# Mutations in a minibinder against D-glycerate 2-kinase

The target is D-glycerate 2-kinase from Methylobacteriaceae, and the sequence shown may be a single domain of it. Its site combines aromatic residues on strands with a stretch of loop on one side and a helical region on the other.

Target sequence: MTGPRYVEEHTAQWRGVSLRIQWEPRFLNTNALAQPGHLQIESTAPRRAPLPITETGYLSWFTAPALVQESGGPVAFVLQWLDAEASGPAWAQAEGDRQQLTLFG

Starting binder, 69 residues in two helices: SSYEELIKEFARVAEEILKLQKQLFEALRRYRENPDAEVEEEIERLRKEIEKLSAKLMRLAREIERAEQ

In silico complex, binder last:
């Protein structure tokens, strides 16, 4: 039982979607072992809008604090990840289908 | 399981998750450069496995917190 647990709170925008990003660099409140950090990512406007990383607009994700730091912090990490996944198979497919449906818009 | 066993298992599962995440990000890079059905299947398999292990890690964390009383 050791140091205080803290959660960073961040907001960001990705392609018109507002996000809430919570980052815990030390997920367990113990010094016993090296441990992962924890992200919580949520679409807040539109509420629970789908994202390339979550269809429900909420994701709980463990990751290395070093990777987050190398990206420039939790917001930068998440935005870069969203961009990478937006080019991936699931999101590209859904976006294409959506665009097809609005062609005569 | 004892507290020490829970901590060891948490570390093991966390390490596996991080290993799979590195594979996932590399596969996403490869797919962006050259869309391919085999890479698409790899990405989906990795996501499912990471999700499964992440649920396990969260359960272990709750058990560790209870055992710390």

At the outset, binder Gln21, Ile50 and Leu57 meet the target strand bearing Trp61 and Phe62. Binder Phe10, Ala14 and Ala61 face target loop residues Phe27, Leu28 and Pro36, while binder Phe25 and Leu28 lie against the target helix bearing Trp81 and Glu85.

All structures and effects here come from computational prediction, and none is measured. Each mutant is compared with its parent, the best design up to that point.

1. Arg47 to Gln with Glu68 to Ile gives a poorer predicted binder. In the parent, Arg47 forms a salt bridge with target Glu85, and Glu68 grazes target Thr30. Removing the charge pair may be the cost, but the mutant cannot be placed reliably on the target, so its contacts offer no explanation. Neither mutation is kept.

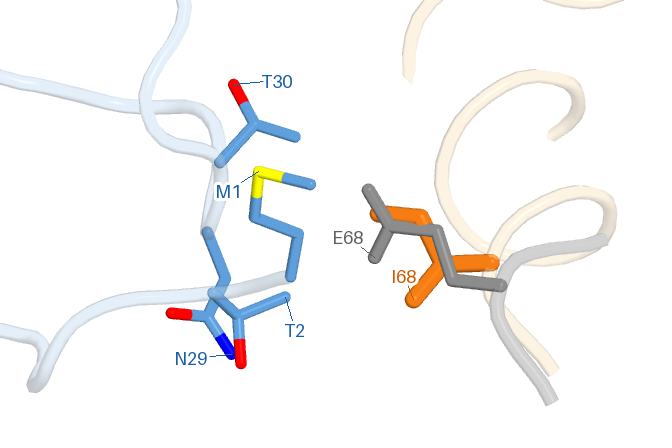
Glu68 to Ile near target Asn29 and Thr30, with the old side chain in gray, the new one in orange and target residues in blue. Here and below, any dashes link polar atoms that lie close in one sampled model; some don't hold up in repeat predictions, and the text doesn't count them.

2. Glu65 to Arg is favored by the calculation and becomes the parent. The glutamate pairs with target Arg5. The arginine instead forms a salt bridge with target Glu24, lies against target Arg5 and Phe27, and hydrogen-bonds to the Phe27 backbone. Binder Met58 also reaches target His38. These gains apparently outweigh bringing a positive charge close to Arg5.

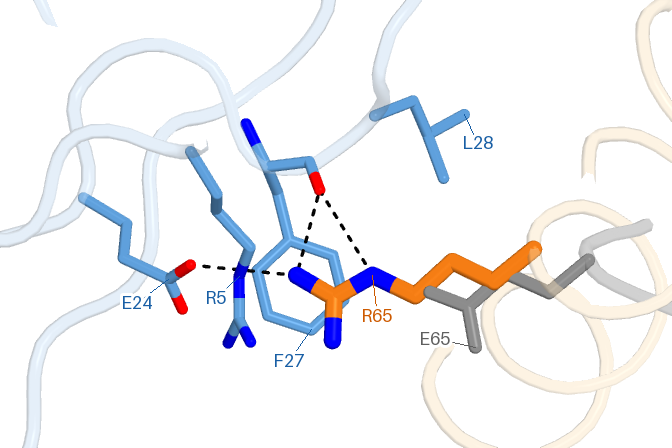
Glu65 to Arg among target Arg5, Glu24 and Phe27.

3. With Glu26 to Asp and Ser54 to Asp, the mutant outperforms the parent in silico, and both mutations carry forward. Position 26 makes no lasting target contact in either form. Ser54 only brushes target Phe62, whereas Asp54 hydrogen-bonds to its backbone and rests against target Trp61. Asp54 is thus the likelier contributor, although it is not tested alone.

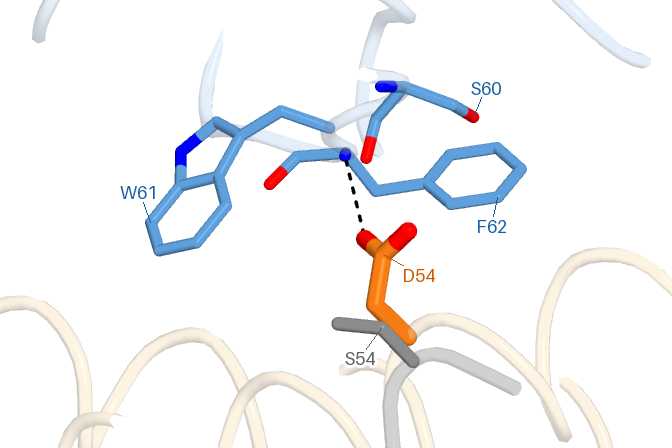
Ser54 to Asp beside target Ser60, Trp61 and Phe62.

4. Phe10 to Ile with Glu40 to Val leaves predicted binding about the same, so the parent stays. Ile10 retains the phenylalanine's contacts with target Leu28 and Pro36, and Val40 meets target Pro89 as the glutamate does. Nearby contacts are exchanged: binder Leu18 trades target Thr63 for Leu67, and binder Leu57 replaces Ala14 against Pro36. An aromatic ring seems dispensable at position 10 in this setting.

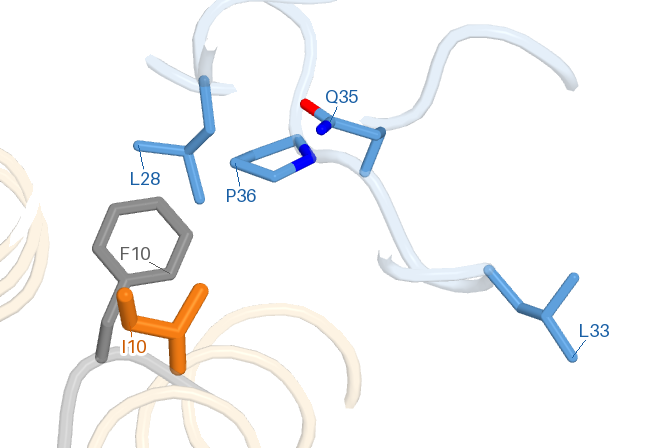
Phe10 to Ile near target Leu28 and Pro36.

5. Ala11 to Asn with Ile43 to Lys makes a better predicted binder, and both are kept. Neither old residue has a persistent target contact in this parent. Asn11 just reaches target Ala32, while Lys43 takes over the salt bridge to target Glu85 from binder Arg47. Binder Leu24, Arg32 and Pro35 gain contacts with target Trp61, Ala84 and Pro89, respectively, although binder Tyr31 leaves Pro89. The new charge pair and the repacking plausibly explain the gain, but the mutations are not separated.

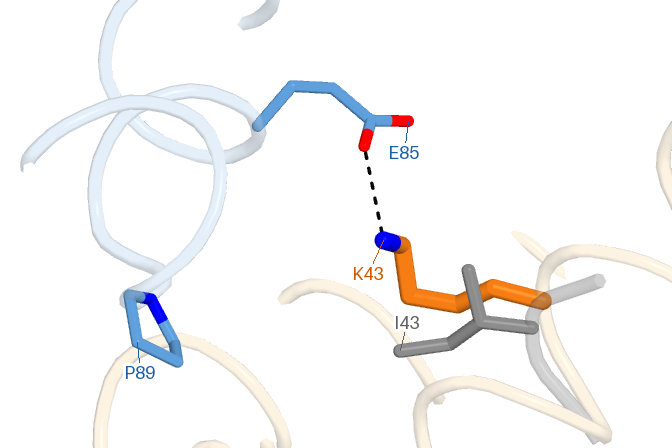
Ile43 to Lys with target Glu85 and Pro89.

6. The calculation disfavors Ala14 to Ile with Arg32 to His, and both are dropped. Ala14 touches target Pro36, and the larger isoleucine adds target Ala34 and Phe62. His32 replaces the arginine's contact with target Ala84 by a hydrogen bond to target Ser87. Elsewhere, binder Arg47 leaves target Trp61 as binder Phe25 reaches it. The contacts do not clearly explain the decline, though a branched side chain may crowd position 14.

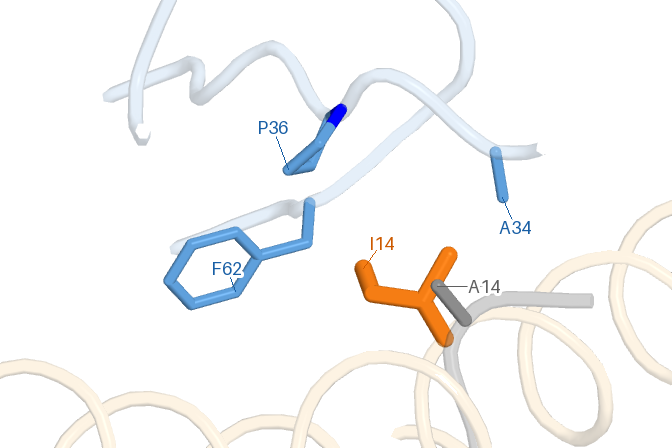
Ala14 to Ile beside target Ala34, Pro36 and Phe62.

7. Gln21 to Val with Asp54 to Asn performs about like the parent in silico and is not adopted. Gln21 lies against target Trp61 and Thr63, with hydrogen bonds to Thr63 and the target's Phe62 backbone. Valine keeps only the packing with Thr63. Asn54 preserves the aspartate's backbone hydrogen bond and contact with Phe62 but loses Trp61. Either the glutamine's bonds add little net benefit, or the mutations offset each other.

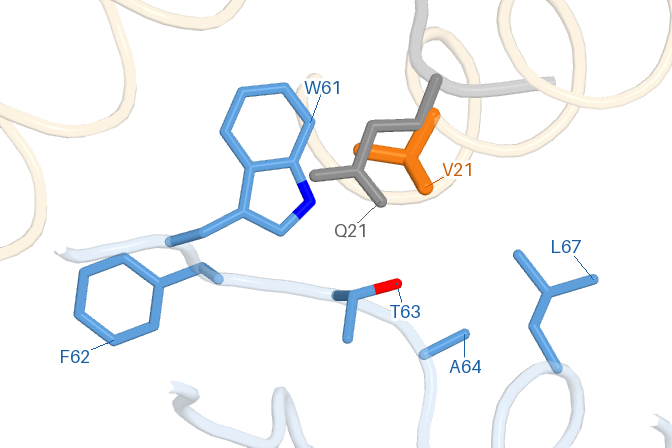
Gln21 to Val alongside target Trp61, Phe62 and Thr63.

8. Leu24 to Phe is roughly neutral in the calculation, and the parent is retained. Leucine contacts target Trp61, and the larger ring extends to target Trp81 as well. Binder Phe25 gains Trp61, while binder Arg47 leaves Trp61 and the backbone of target Ile53 to pair with target Glu85. Binder Glu44 also approaches Glu85, a like charge. The gains and losses may cancel.

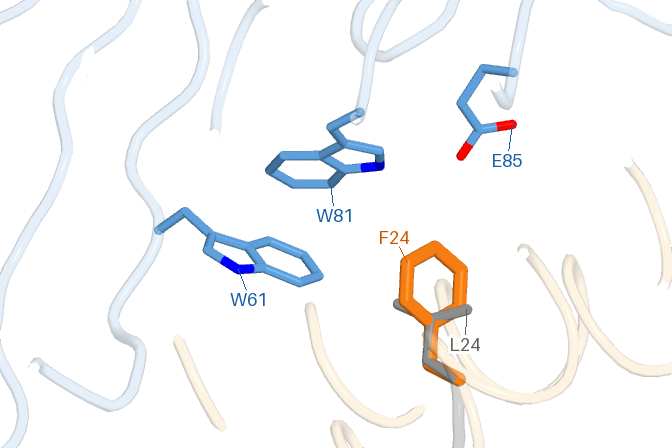
Leu24 to Phe near target Trp61, Trp81 and Glu85.

9. Asn11 to Leu yields a comparable predicted binder and is not carried forward. Where asparagine skims target Ala32, leucine settles against target Leu28, Ala32 and Gln35. Binder Ile7 and Phe10 also gain contacts, but binder Met58 loses target Phe27. Extra hydrophobic contact with this loop appears to bring little net reward.

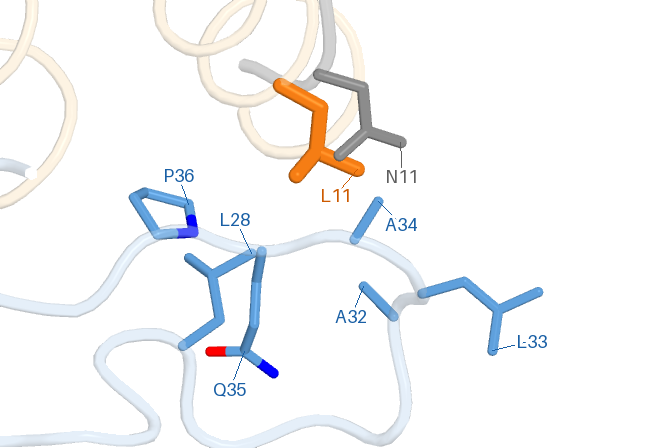
Asn11 to Leu beside target Leu28, Ala32 and Gln35.

10. Binder Leu28 to Phe with Ala61 to Ser produces a far poorer predicted binder and is discarded. Phe28 still meets target Ala84 and Glu85, and Ser61 still meets target Phe27. However, binder Leu24, Arg32 and Pro35 lose target Trp61, Ala84 and Pro89, respectively, even as binder Arg47 pairs with Glu85. The bulky ring may displace the binder from the target helix, and a hydroxyl may suit the face of Phe27 less well than a methyl does. Their shares of the loss are unresolved.

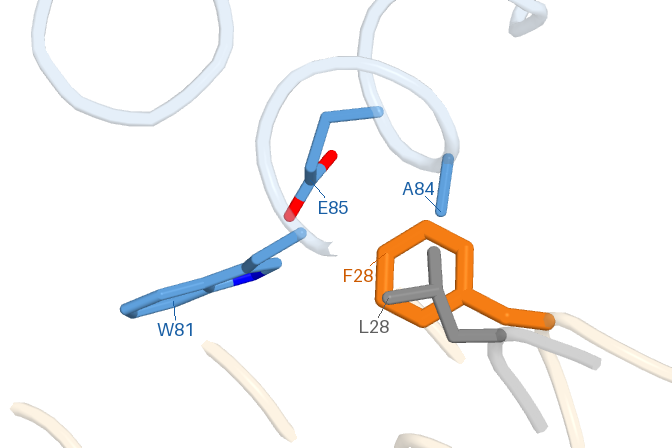
Binder Leu28 to Phe with target Trp81, Ala84 and Glu85.

11. Leu24 to Phe with Glu51 to Leu outperforms the parent in silico, and both mutations are adopted. Phe24 again spans target Trp61 and Trp81, with the same surrounding shifts as in mutant 8. Glu51 has no consistent target contact, whereas Leu51 lies against Trp61. Because Phe24 alone is neutral on this same parent, the improvement points to Leu51, by itself or together with Phe24. It probably extends the nonpolar cover over the tryptophan ring.

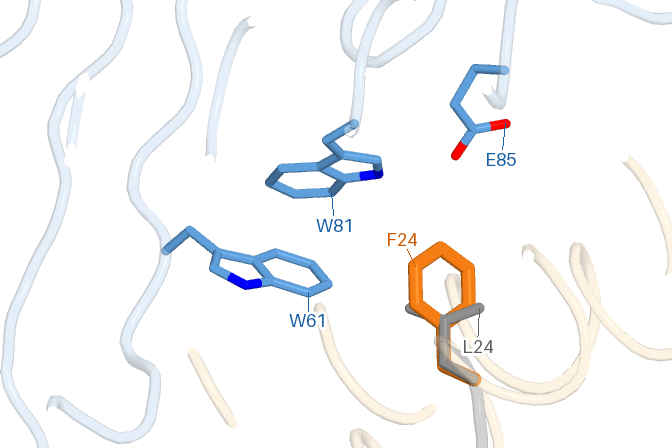
Leu24 to Phe with target Trp61, Trp81 and Glu85.

12. Ile17 to Val with binder Leu28 to Phe is disfavored by the calculation, so the parent stands. Either residue at position 17 makes only glancing contact with target Phe62. Phe28 keeps the leucine's partners, target Trp81, Ala84 and Glu85. Yet binder Arg32 loses Ala84, and binder Tyr31 and Pro35 lose target Gly88, while Tyr31 and binder Glu40 gain target Pro89. The resemblance to mutant 10 suggests that a ring at position 28 disturbs neighboring packing, though neither mutant isolates it.

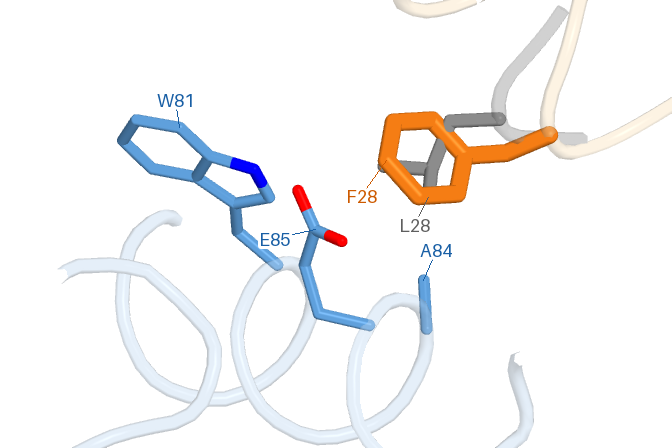
Binder Leu28 to Phe beside target Trp81, Ala84 and Glu85.

13. Ala55 to Lys with Ala61 to Gly makes little difference to predicted binding, and neither is kept. Position 55 stays out of regular contact with the target. Glycine gives up most of the alanine's contact with target Phe27, but binder Phe10 now reaches that ring, which may compensate.

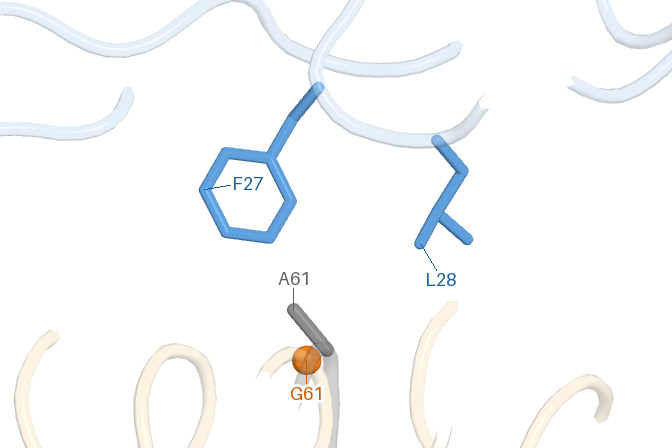
Ala61 to Gly near target Phe27 and Leu28.

14. For Gln21 to Val with Arg66 to Glu, the calculation shows no clear preference, and the parent remains. Val21 keeps contact with target Trp61 and Thr63 but cannot make the glutamine's hydrogen bonds. Position 66 has no stable target partner before or after. Binder Arg65 loses its salt bridge to target Glu24, while binder Asn11 gains a hydrogen bond to target Thr30. Together with mutant 7, this suggests that the Gln21 hydrogen bonds are not essential.

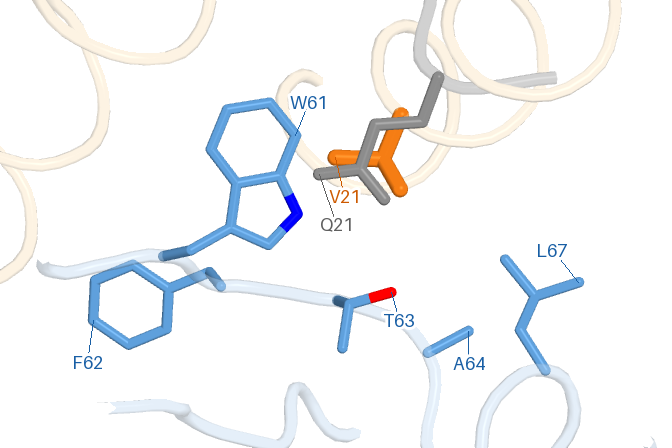
Gln21 to Val near target Trp61, Phe62 and Thr63.

15. With Ala14 to Gly and binder Leu28 to Tyr, the mutant underperforms by a wide margin in silico and is set aside. Glycine nearly loses the alanine's contact with target Pro36. Tyr28 hydrogen-bonds to the side chain and backbone of target Glu85 but gives up target Trp81, and binder Pro35 separates from target Gly88 and Pro89. A ring at position 28 again accompanies lost packing nearby, although glycine could also contribute by destabilizing the first helix.

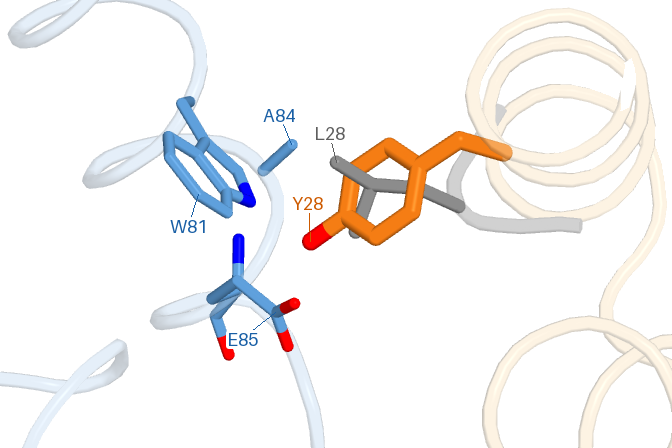
Binder Leu28 to Tyr with target Trp81, Ala84 and Glu85.

16. Phe10 to Ile with Lys43 to Pro is strongly disfavored by the calculation, and neither is retained. Ile10 holds target Leu28 but loses target Pro36. Pro43 abolishes the lysine's salt bridge to target Glu85, and binder Leu28 and Pro35 lose contacts with the target's helical region. Since Ile10 is tolerated in mutant 4, on an earlier parent, proline is the likelier cause: it removes a charge and lacks the backbone NH that supports a helix.

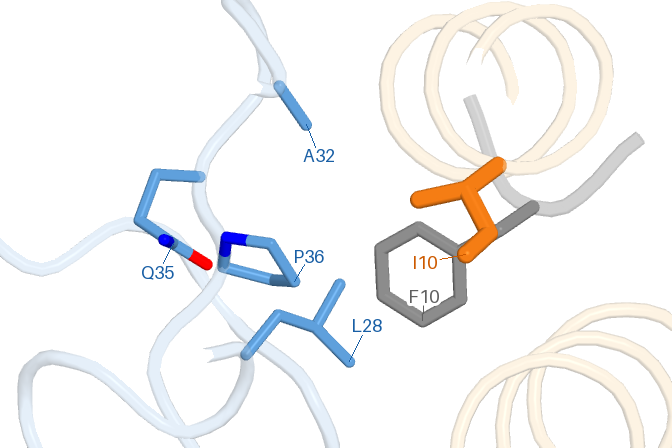
Phe10 to Ile beside target Leu28, Ala32, Gln35 and Pro36.

The best design overall is mutant 11, a far better predicted binder than the starting design, with a confidently modelled interface. It carries Ala11 to Asn, Leu24 to Phe, Glu26 to Asp, Ile43 to Lys, Glu51 to Leu, Ser54 to Asp and Glu65 to Arg.

Final sequence: SSYEELIKEFNRVAEEILKLQKQFFDALRRYRENPDAEVEEEKERLRKEILKLDAKLMRLAREIRRAEQ

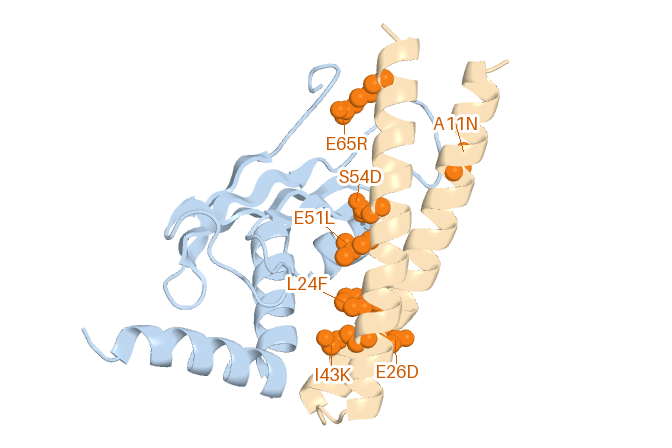
The final complex, with the target in pale blue, the binder in pale orange and side chains that differ from the start as orange spheres.

The predictions favor a binder that covers the target's aromatic residues with nonpolar side chains. Binder Phe24, Phe25, Ile50 and Leu51 gather around target Trp61, with both phenylalanines also reaching target Trp81. Binder Leu57 and Met58 cover target Phe62, and a hydrophobic residue at binder position 10 meets target Leu28. Favored polar groups include arginine at position 65 for target Glu24 and the Phe27 backbone, and probably lysine at 43 for target Glu85 and aspartate or asparagine at 54 for the target's Phe62 backbone. Binder positions 11 and 21 accept either polar or aliphatic side chains.

On the less direct evidence of paired mutations, the predictions favor leucine over aromatic rings at binder position 28, alanine over isoleucine or glycine at 14, and alanine or glycine over serine at 61. They also argue against proline at position 43, within the second helix.